# Fitting a nanobody to a bacterial single-stranded DNA-binding protein

An arginine stands in the middle of a helix on our target, a single-stranded DNA-binding protein from Pseudomonadota, with polar and hydrophobic neighbours around it. The binder facing this site is a 114-residue nanobody. Every structure and outcome here is a computed prediction, and none rests on a binding measurement.

Target sequence: MQFVRLGEFFAAARITGPTHNLLQIRLGGPLDGFPICERLAGTGECRHKPLNEDQLVQHVLRGVAEANQHLGSAYVVSHIRYVENDTPPEKAYGFMAMRIVEHYHNGGAFESGLSTEQDG

Starting nanobody: QVQLQESGGGLVQAGGSLRLSCAASGSISDADFVGWYRQAPGKQREFVAISYGSGAYYAGSVKGRFTISRDNAKNTVYLQMNSLEPEDTAVYYCNVLLGRTDYWGQGTQVTVSA

Backbone model:
Amino acid sequence: MQFVRLGEFFAAARITGPTHNLLQIRLGGPLDGFPICERLAGTGECRHKPLNEDQLVQHVLRGVAEANQHLGSAYVVSHIRYVENDTPPEKAYGFMAMRIVEHYHNGGAFESGLSTEQDG
Amino acid sequence: QVQLQESGGGLVQAGGSLRLSCAASGSISDADFVGWYRQAPGKQREFVAISYGSGAYYAGSVKGRFTISRDNAKNTVYLQMNSLEPEDTAVYYCNVLLGRTDYWGQGTQVTVSA
Repeated sequence: MQFVRLGEFFAAARITGPTHNLLQIRLGGPLDGFPICERLAGTGECRHKPLNEDQLVQHVLRGVAEANQHLGSAYVVSHIRYVENDTPPEKAYGFMAMRIVEHYHNGGAFESGLSTEQDG
Repeated sequence: QVQLQESGGGLVQAGGSLRLSCAASGSISDADFVGWYRQAPGKQREFVAISYGSGAYYAGSVKGRFTISRDNAKNTVYLQMNSLEPEDTAVYYCNVLLGRTDYWGQGTQVTVSA
């Protein structure tokens, strides 16, 4: 799993053979009720039906909550970006959110750009 | 250890209301994530509502009709369900994430007749 910083977003990418998962979250700032979601257009390389946003969001929020309770932290997600036809299931993005928060909390490096040519 | 017990399910006409309760056997005041899920026969369990931090998030199909709330003094989570539709028919499950442990209730049946 590759960890990338994209502006104010912390991202995780998992690209292995037929699998393509990309999740971007913005940490901080309380939101009453909702993270703001942006569904990004897929590349021609993704072949899946659109991910269900409601399921994806609840999994992302659950993954962050799991990380917080494990770490004794209180991170909040204000924004979520995901690729509309990325690899299912939606639950995978919850695990990715948990991993982003853990990596961030432990002072892990986020690279400055996504690399798909170096997967291997 | 926390045990969760749902109640308040039943048979209701379309357009009606129900209030589900989830009583916890211990404190839930430290839970950052509490939620309601439902499962219709032959379908996967689906998300309904969560209370997360100071806010709430709802599935699009129930937003504006359902309200999650909690009373930490009573160790109870609620789901107010208004304007019920036959598509809301399911077993409803309470969920609490506390510490590293994911607690689930046994479920309560909600049946909405046309």

Residues are numbered sequentially along each chain, with no antibody numbering scheme. Mutations always refer to the nanobody.

That arginine is target R62. In the starting model, the nanobody's CDR3 loop holds it with a salt bridge from D102 and a hydrogen bond from N95, while F33 in CDR1 lies against it. CDR2 residues I50, Y52 and Y57 gather around target L61, and framework residues Y37 and G60 hydrogen-bond to target Q58 and D54, respectively. Each candidate is made from the current lead, the best design so far, and compared with it.

## S54G + L97Y

What does a glycine in CDR2 do alongside a tyrosine in CDR3? The modelled interface deteriorates sharply, and no reliable pose emerges. S54 has no stable contact to lose, whereas L97 rests on target A65, E66 and Q69. A tyrosine may be too bulky there, though glycine could also loosen CDR2.

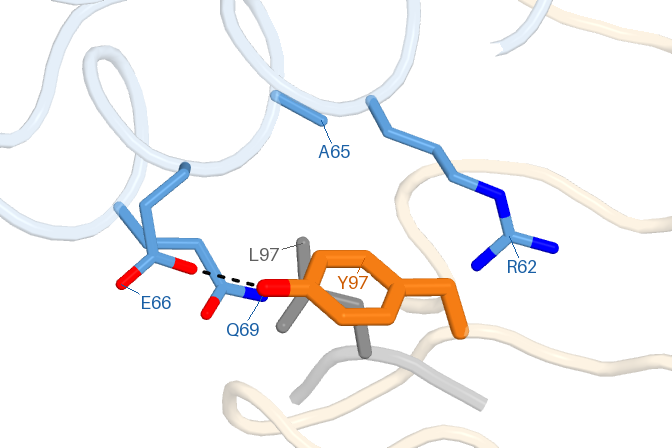
L97Y near target R62, A65, E66 and Q69, with the old side chain gray, the new one orange and target residues blue. Here and below, any dashes link polar atoms that lie close in one sampled model; the text follows the consensus of the predictions, so the two can differ.

## L97Y + G99L

How does the same tyrosine fare with a leucine two positions along CDR3? This candidate comes out far behind in the prediction, with no dependable placement. In the lead, the backbones of both L97 and G99 hydrogen-bond to target Q69. Enlarging both residues might distort that stretch of loop.

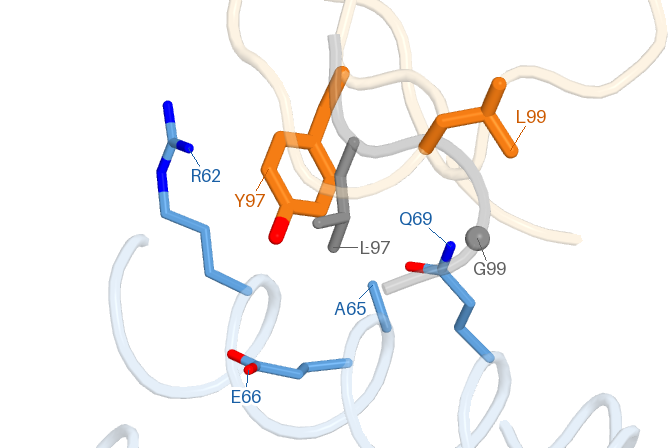
L97Y + G99L beside target R62, A65, E66 and Q69.

## Y57W + L97Y

And if L97Y is paired with a tryptophan in CDR2? Predicted binding is reduced, and the pose is uncertain. The original Y57 touches target F34, V57 and L61 and hydrogen-bonds to D54. Tryptophan could offer similar chemistry, but the pairing hides its individual effect.

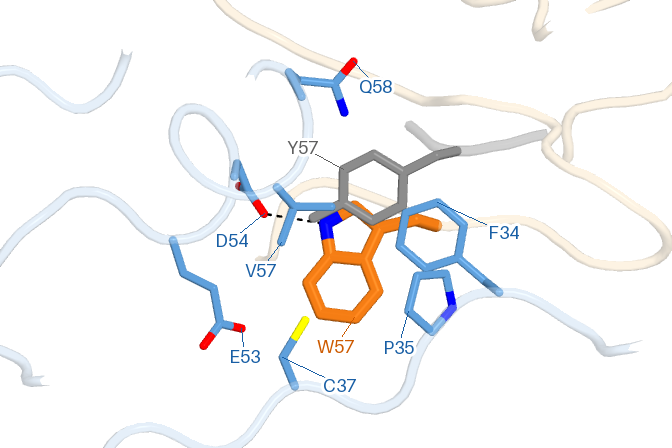
Y57W among target F34, P35, D54, V57 and Q58.

## A31I + G55E

What about isoleucine in CDR1 and glutamate in CDR2? The pair underperforms badly in silico and finds no convincing pose. A31 only grazes target Q69, and G55 grazes target G33. Crowding or a negative charge near target D32 could be responsible, but such faint contacts settle nothing.

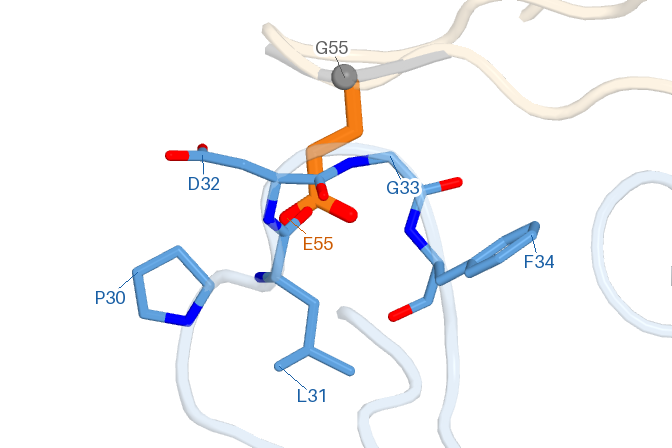
G55E, laid onto the earlier design's pose, near target P30, D32, G33 and F34.

## A31G + L98N

Does it help to put glycine in CDR1 and asparagine in CDR3? The modelled interaction gets stronger, and this becomes the current lead. G31 makes a backbone hydrogen bond to target Q69, which A31 only brushed. N98, like the leucine before it, hardly meets that glutamine.

Elsewhere, binder R100 gains a salt bridge to target E102 and binder I50 reaches target Q58, while some packing is lost, including binder Y52 against target L61. The benefit may come from this general resettling, and neither mutation can claim it alone.

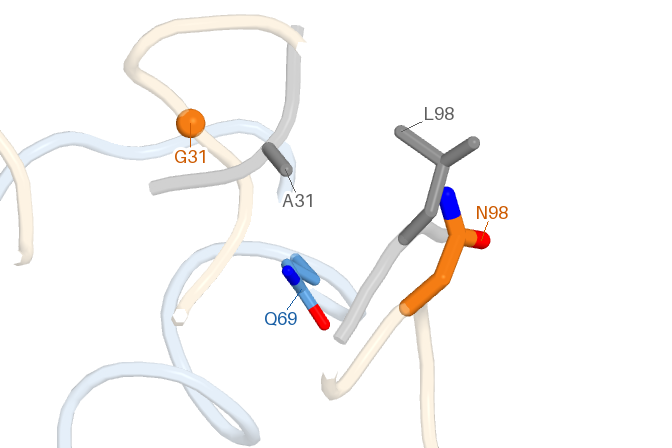
A31G + L98N with target Q69.

## G55M + L97Y

How does the new lead take a methionine in CDR2 together with the CDR3 tyrosine? Predicted binding is greatly reduced, with no trustworthy pose. G55 only skims target D32 and G33, while L97 now lies on target R62 and E66. Every candidate carrying L97Y has lost ground, which makes it the suspect, although it never appears alone.

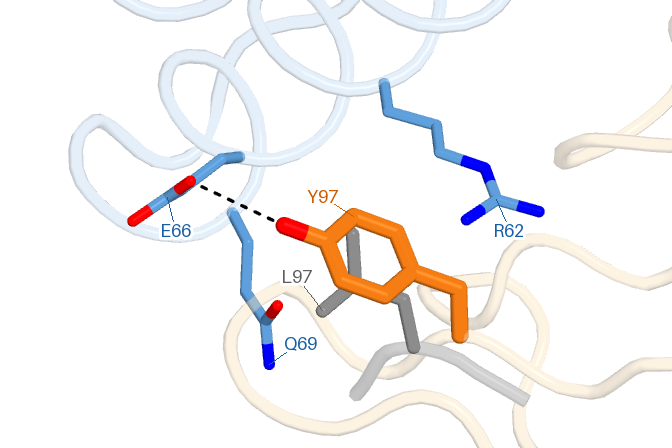
L97Y beside target R62, E66 and Q69.

## G31A + A56M

What happens when alanine returns to CDR1 and methionine enters CDR2 at position 56? Predicted binding is essentially unchanged, so the lead stays. A31 keeps the backbone bond to target Q69, which therefore does not require glycine. M56 lightly touches target G33 and F34, little more than the alanine managed, and binder R100 loses its salt bridge to target E102.

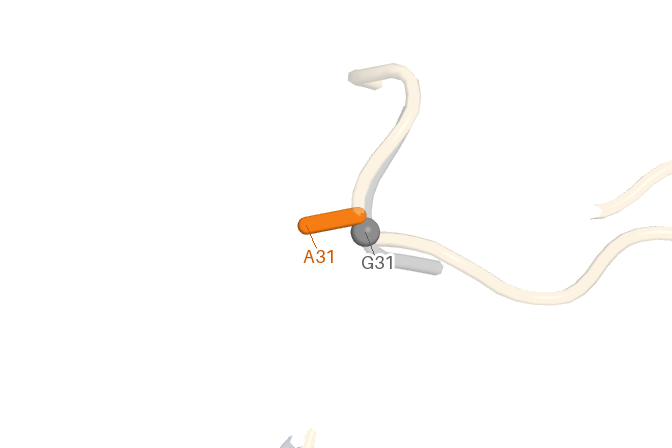
G31A, with no target residue close enough to be drawn.

## G55M + A56M

What do two adjacent methionines in CDR2 do? The modelled interface improves, and both are carried forward. Where G55 made almost no contact, M55 settles against target P30, P35, L61, V76 and V77. M56 packs against target F34 and forms a backbone-to-backbone hydrogen bond with target G33.

Methionine is flexible and nonpolar, a plausible fit for an uneven patch of prolines, valines and leucine. M56 did little in the previous pairing, so M55 or the combination probably matters. The gain comes even though binder L97 leaves target R62 and the salt bridge from binder R100 to target E102 is lost.

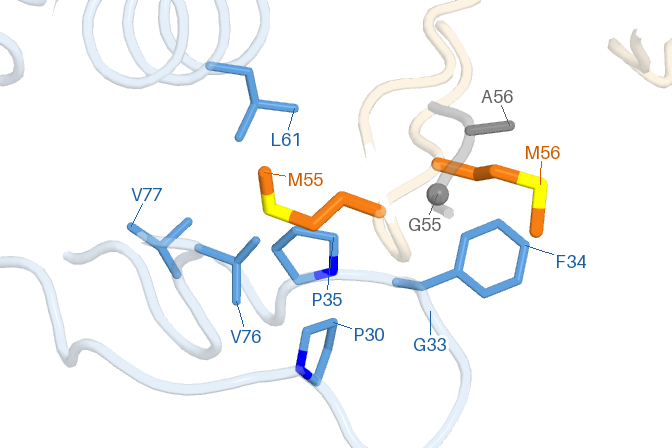
G55M + A56M against target P30, G33, F34, P35, L61, V76 and V77.

## G31A + F33A

How do alanines at both of these CDR1 positions fare? The candidate comes out ahead in the prediction and takes over as lead. A31 retains the backbone bond to target Q69. F33 had covered target L61, R62 and A65, whereas A33 only brushes A65 and Q69.

Other binder residues shift: I50 reaches target R62, and Y52 gains target L61 and V64, though Y52 loses a hydrogen bond to target N68 and M55 leaves L61. Removing the ring may let CDR2 sit better on the helix, but F33A is not tested alone.

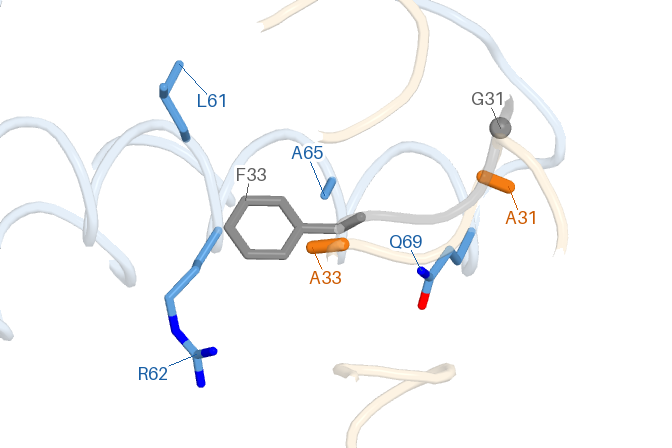
G31A + F33A near target L61, R62, A65 and Q69.

## M55R + M56A

Can arginine and alanine stand in for the CDR2 methionines? The modelled interaction gets much weaker, and the pose cannot be trusted. In the lead, M55 contacts target G33, P35 and V76, and M56 lies on F34. A charge on that nonpolar patch is probably costly, and alanine offers less surface to its neighbour.

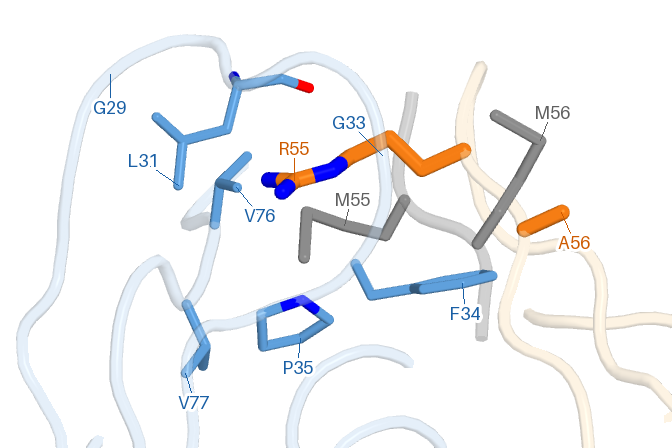
M55R + M56A near target G33, F34, P35, V76 and V77.

## Y52W + Y57W

What if two CDR2 tyrosines become tryptophans? The candidate falls far behind in the prediction, without a credible pose. Y52 sits on target L61, V64 and A65, while Y57 covers target P35, D54, V57 and L61. Either larger ring could be the obstacle, and this pair cannot tell us which.

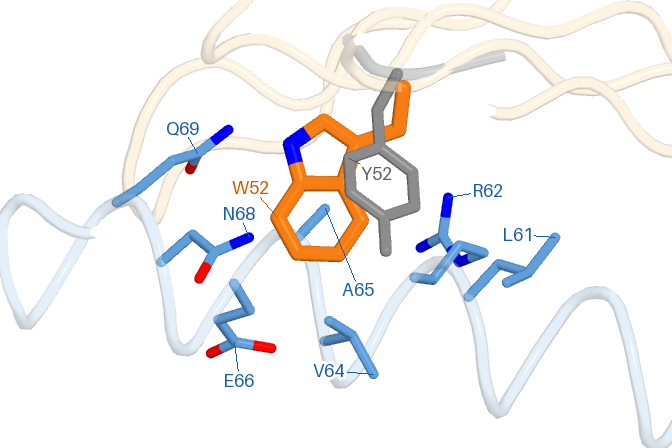
Y52W, laid onto the earlier design's pose, near target L61, V64, A65 and N68.

## A33G + Y52N

How about smaller residues, glycine in CDR1 and asparagine in CDR2? Predicted binding drops steeply, and no pose is well supported. A33 has little contact to give up, but asparagine probably cannot replace the ring of Y52 on target L61, V64 and A65. Glycine may also make CDR1 floppier.

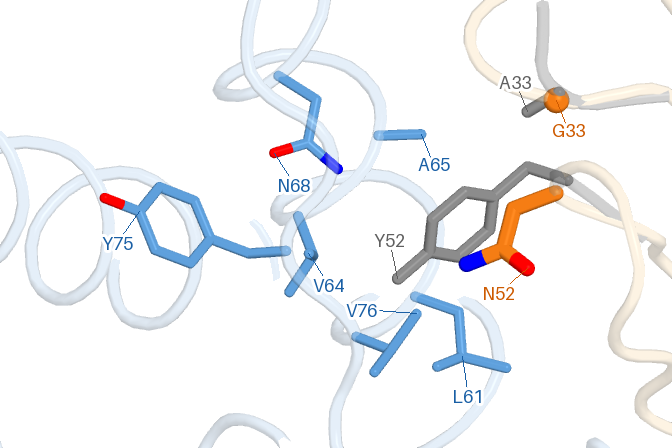
A33G + Y52N, laid onto the earlier design's pose, near target L61, V64, A65 and N68.

## Y57W

What does the CDR2 tryptophan at position 57 do by itself? It outperforms the current lead in silico and replaces it. Like the tyrosine, W57 packs on target P35, D54 and V57 and hydrogen-bonds to D54, but it gives up L61.

Binder M55 returns to target L61, and binder Y52 trades that leucine for a hydrogen bond to target N68. Binder L97 loses its backbone bond to target Q69. The broader ring seems to suit this spot while still supplying a hydrogen-bond donor. The result also points to Y52W as the problem in the double tryptophan candidate.

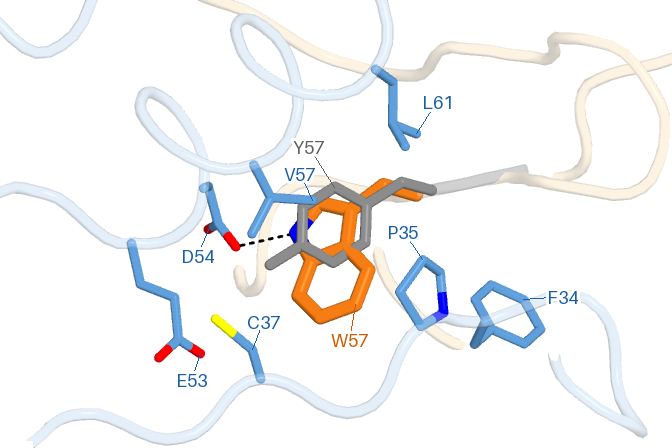
Y57W among target F34, P35, D54, V57 and L61.

## Y52F + Y58E

What follows from phenylalanine at 52 and glutamate at 58, both in CDR2? The modelled interface deteriorates severely. Y52 had packed on target V64 and A65 and bonded to N68, but F52 turns up against target A92 and F95, away from the original site. E58 makes no lasting contact, whereas Y58 lay on target F34. Losing the hydroxyl, the aromatic packing at 58 or both may dislodge the nanobody.

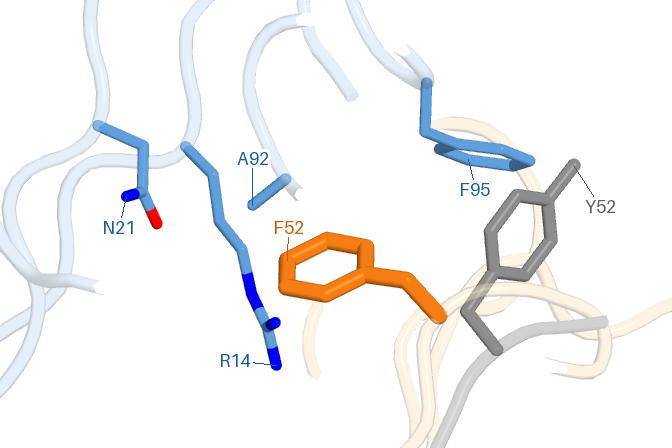
Y52F with target R14, N21, A92 and F95, the old binder laid onto the new pose.

## Y52S + L97K

How does serine in CDR2 combine with lysine in CDR3? The pair underperforms by a wide margin in silico and has no settled pose. Serine has a hydroxyl but lacks the reach and surface that Y52 brings to target V64, A65 and N68. L97 rests on target R62, where a lysine would bring two positive charges together.

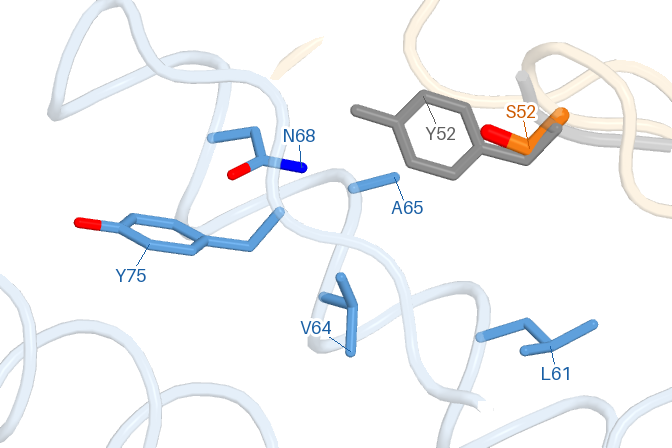
Y52S, laid onto the earlier design's pose, near target L61, V64, A65 and N68.

## Y52R + L97V

What about arginine in CDR2 with valine in CDR3? Predicted binding is much reduced, again with no reliable placement. Arginine puts a charge where Y52 covers the nonpolar target residues V64 and A65. The shorter valine may also fail to reach target R62 as L97 does.

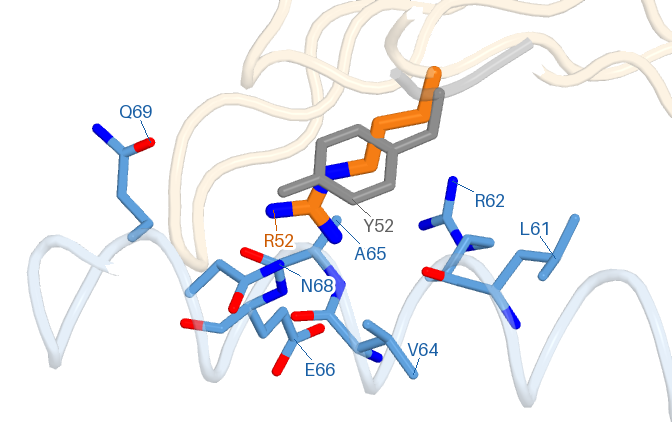
Y52R, laid onto the earlier design's pose, near target L61, R62, V64, A65 and N68.

## Y52R

How does that CDR2 arginine behave with L97 left in place? The modelled interaction gets far weaker, and no convincing pose appears, so this mutation is enough to do the damage. Arginine can donate hydrogen bonds, but it apparently cannot reproduce the tyrosine's fit across target V64, A65 and N68.

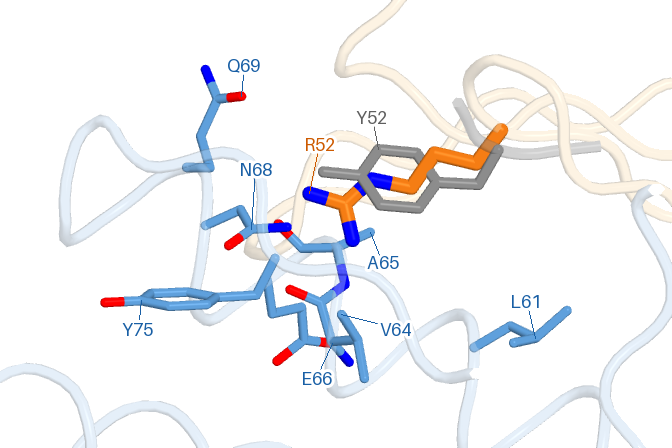
Y52R, laid onto the earlier design's pose, near target V64, A65, N68 and Y75.

## What this target wants from a binder

The best design overall is the lead produced by Y57W alone. It differs from the start by F33A + G55M + A56M + Y57W + L98N, with position 31 back at alanine. It comes out far ahead of the starting nanobody in the prediction, with a confidently modelled interface.

Final nanobody: QVQLQESGGGLVQAGGSLRLSCAASGSISDADAVGWYRQAPGKQREFVAISYGSMMWYAGSVKGRFTISRDNAKNTVYLQMNSLEPEDTAVYYCNVLNGRTDYWGQGTQVTVSA

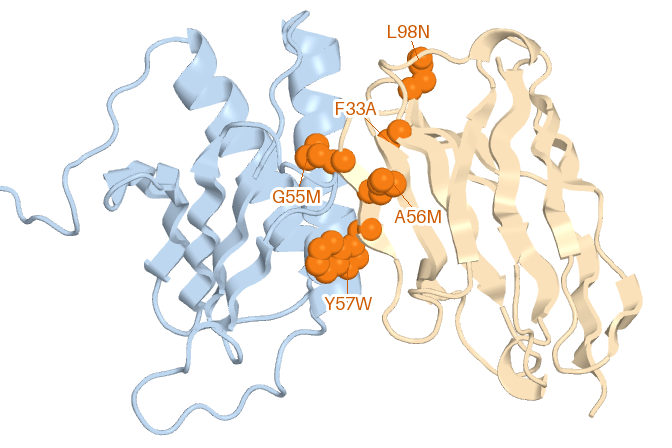
The final complex, target pale blue and binder pale orange, with side chains that differ from the start as orange spheres.

The predictions favor a CDR2 rich in nonpolar and aromatic side chains. Methionine at 55 covers target P30, P35, L61, V76 and V77, while M56 and Y58 meet target F34. Tryptophan at 57 combines packing with a hydrogen bond to target D54. At 52 they favor tyrosine, whose ring lies on target V64 and A65 and whose hydroxyl can reach N68. Every candidate replacing it falls far behind, though only arginine is tested alone.

Around this core, the models retain polar partners, none of them tested by mutation: binder N95 and D102 for target R62, binder R100 for target E66 and E102, and binder Y37 for target Q58. Leucine at 97 and small residues at 31 and 33 are compatible with the best predicted fit.

The predictions argue against replacing Y52 and, less directly because those mutations come in pairs, against tyrosine at 97 and charged side chains at 55, 58 or 97.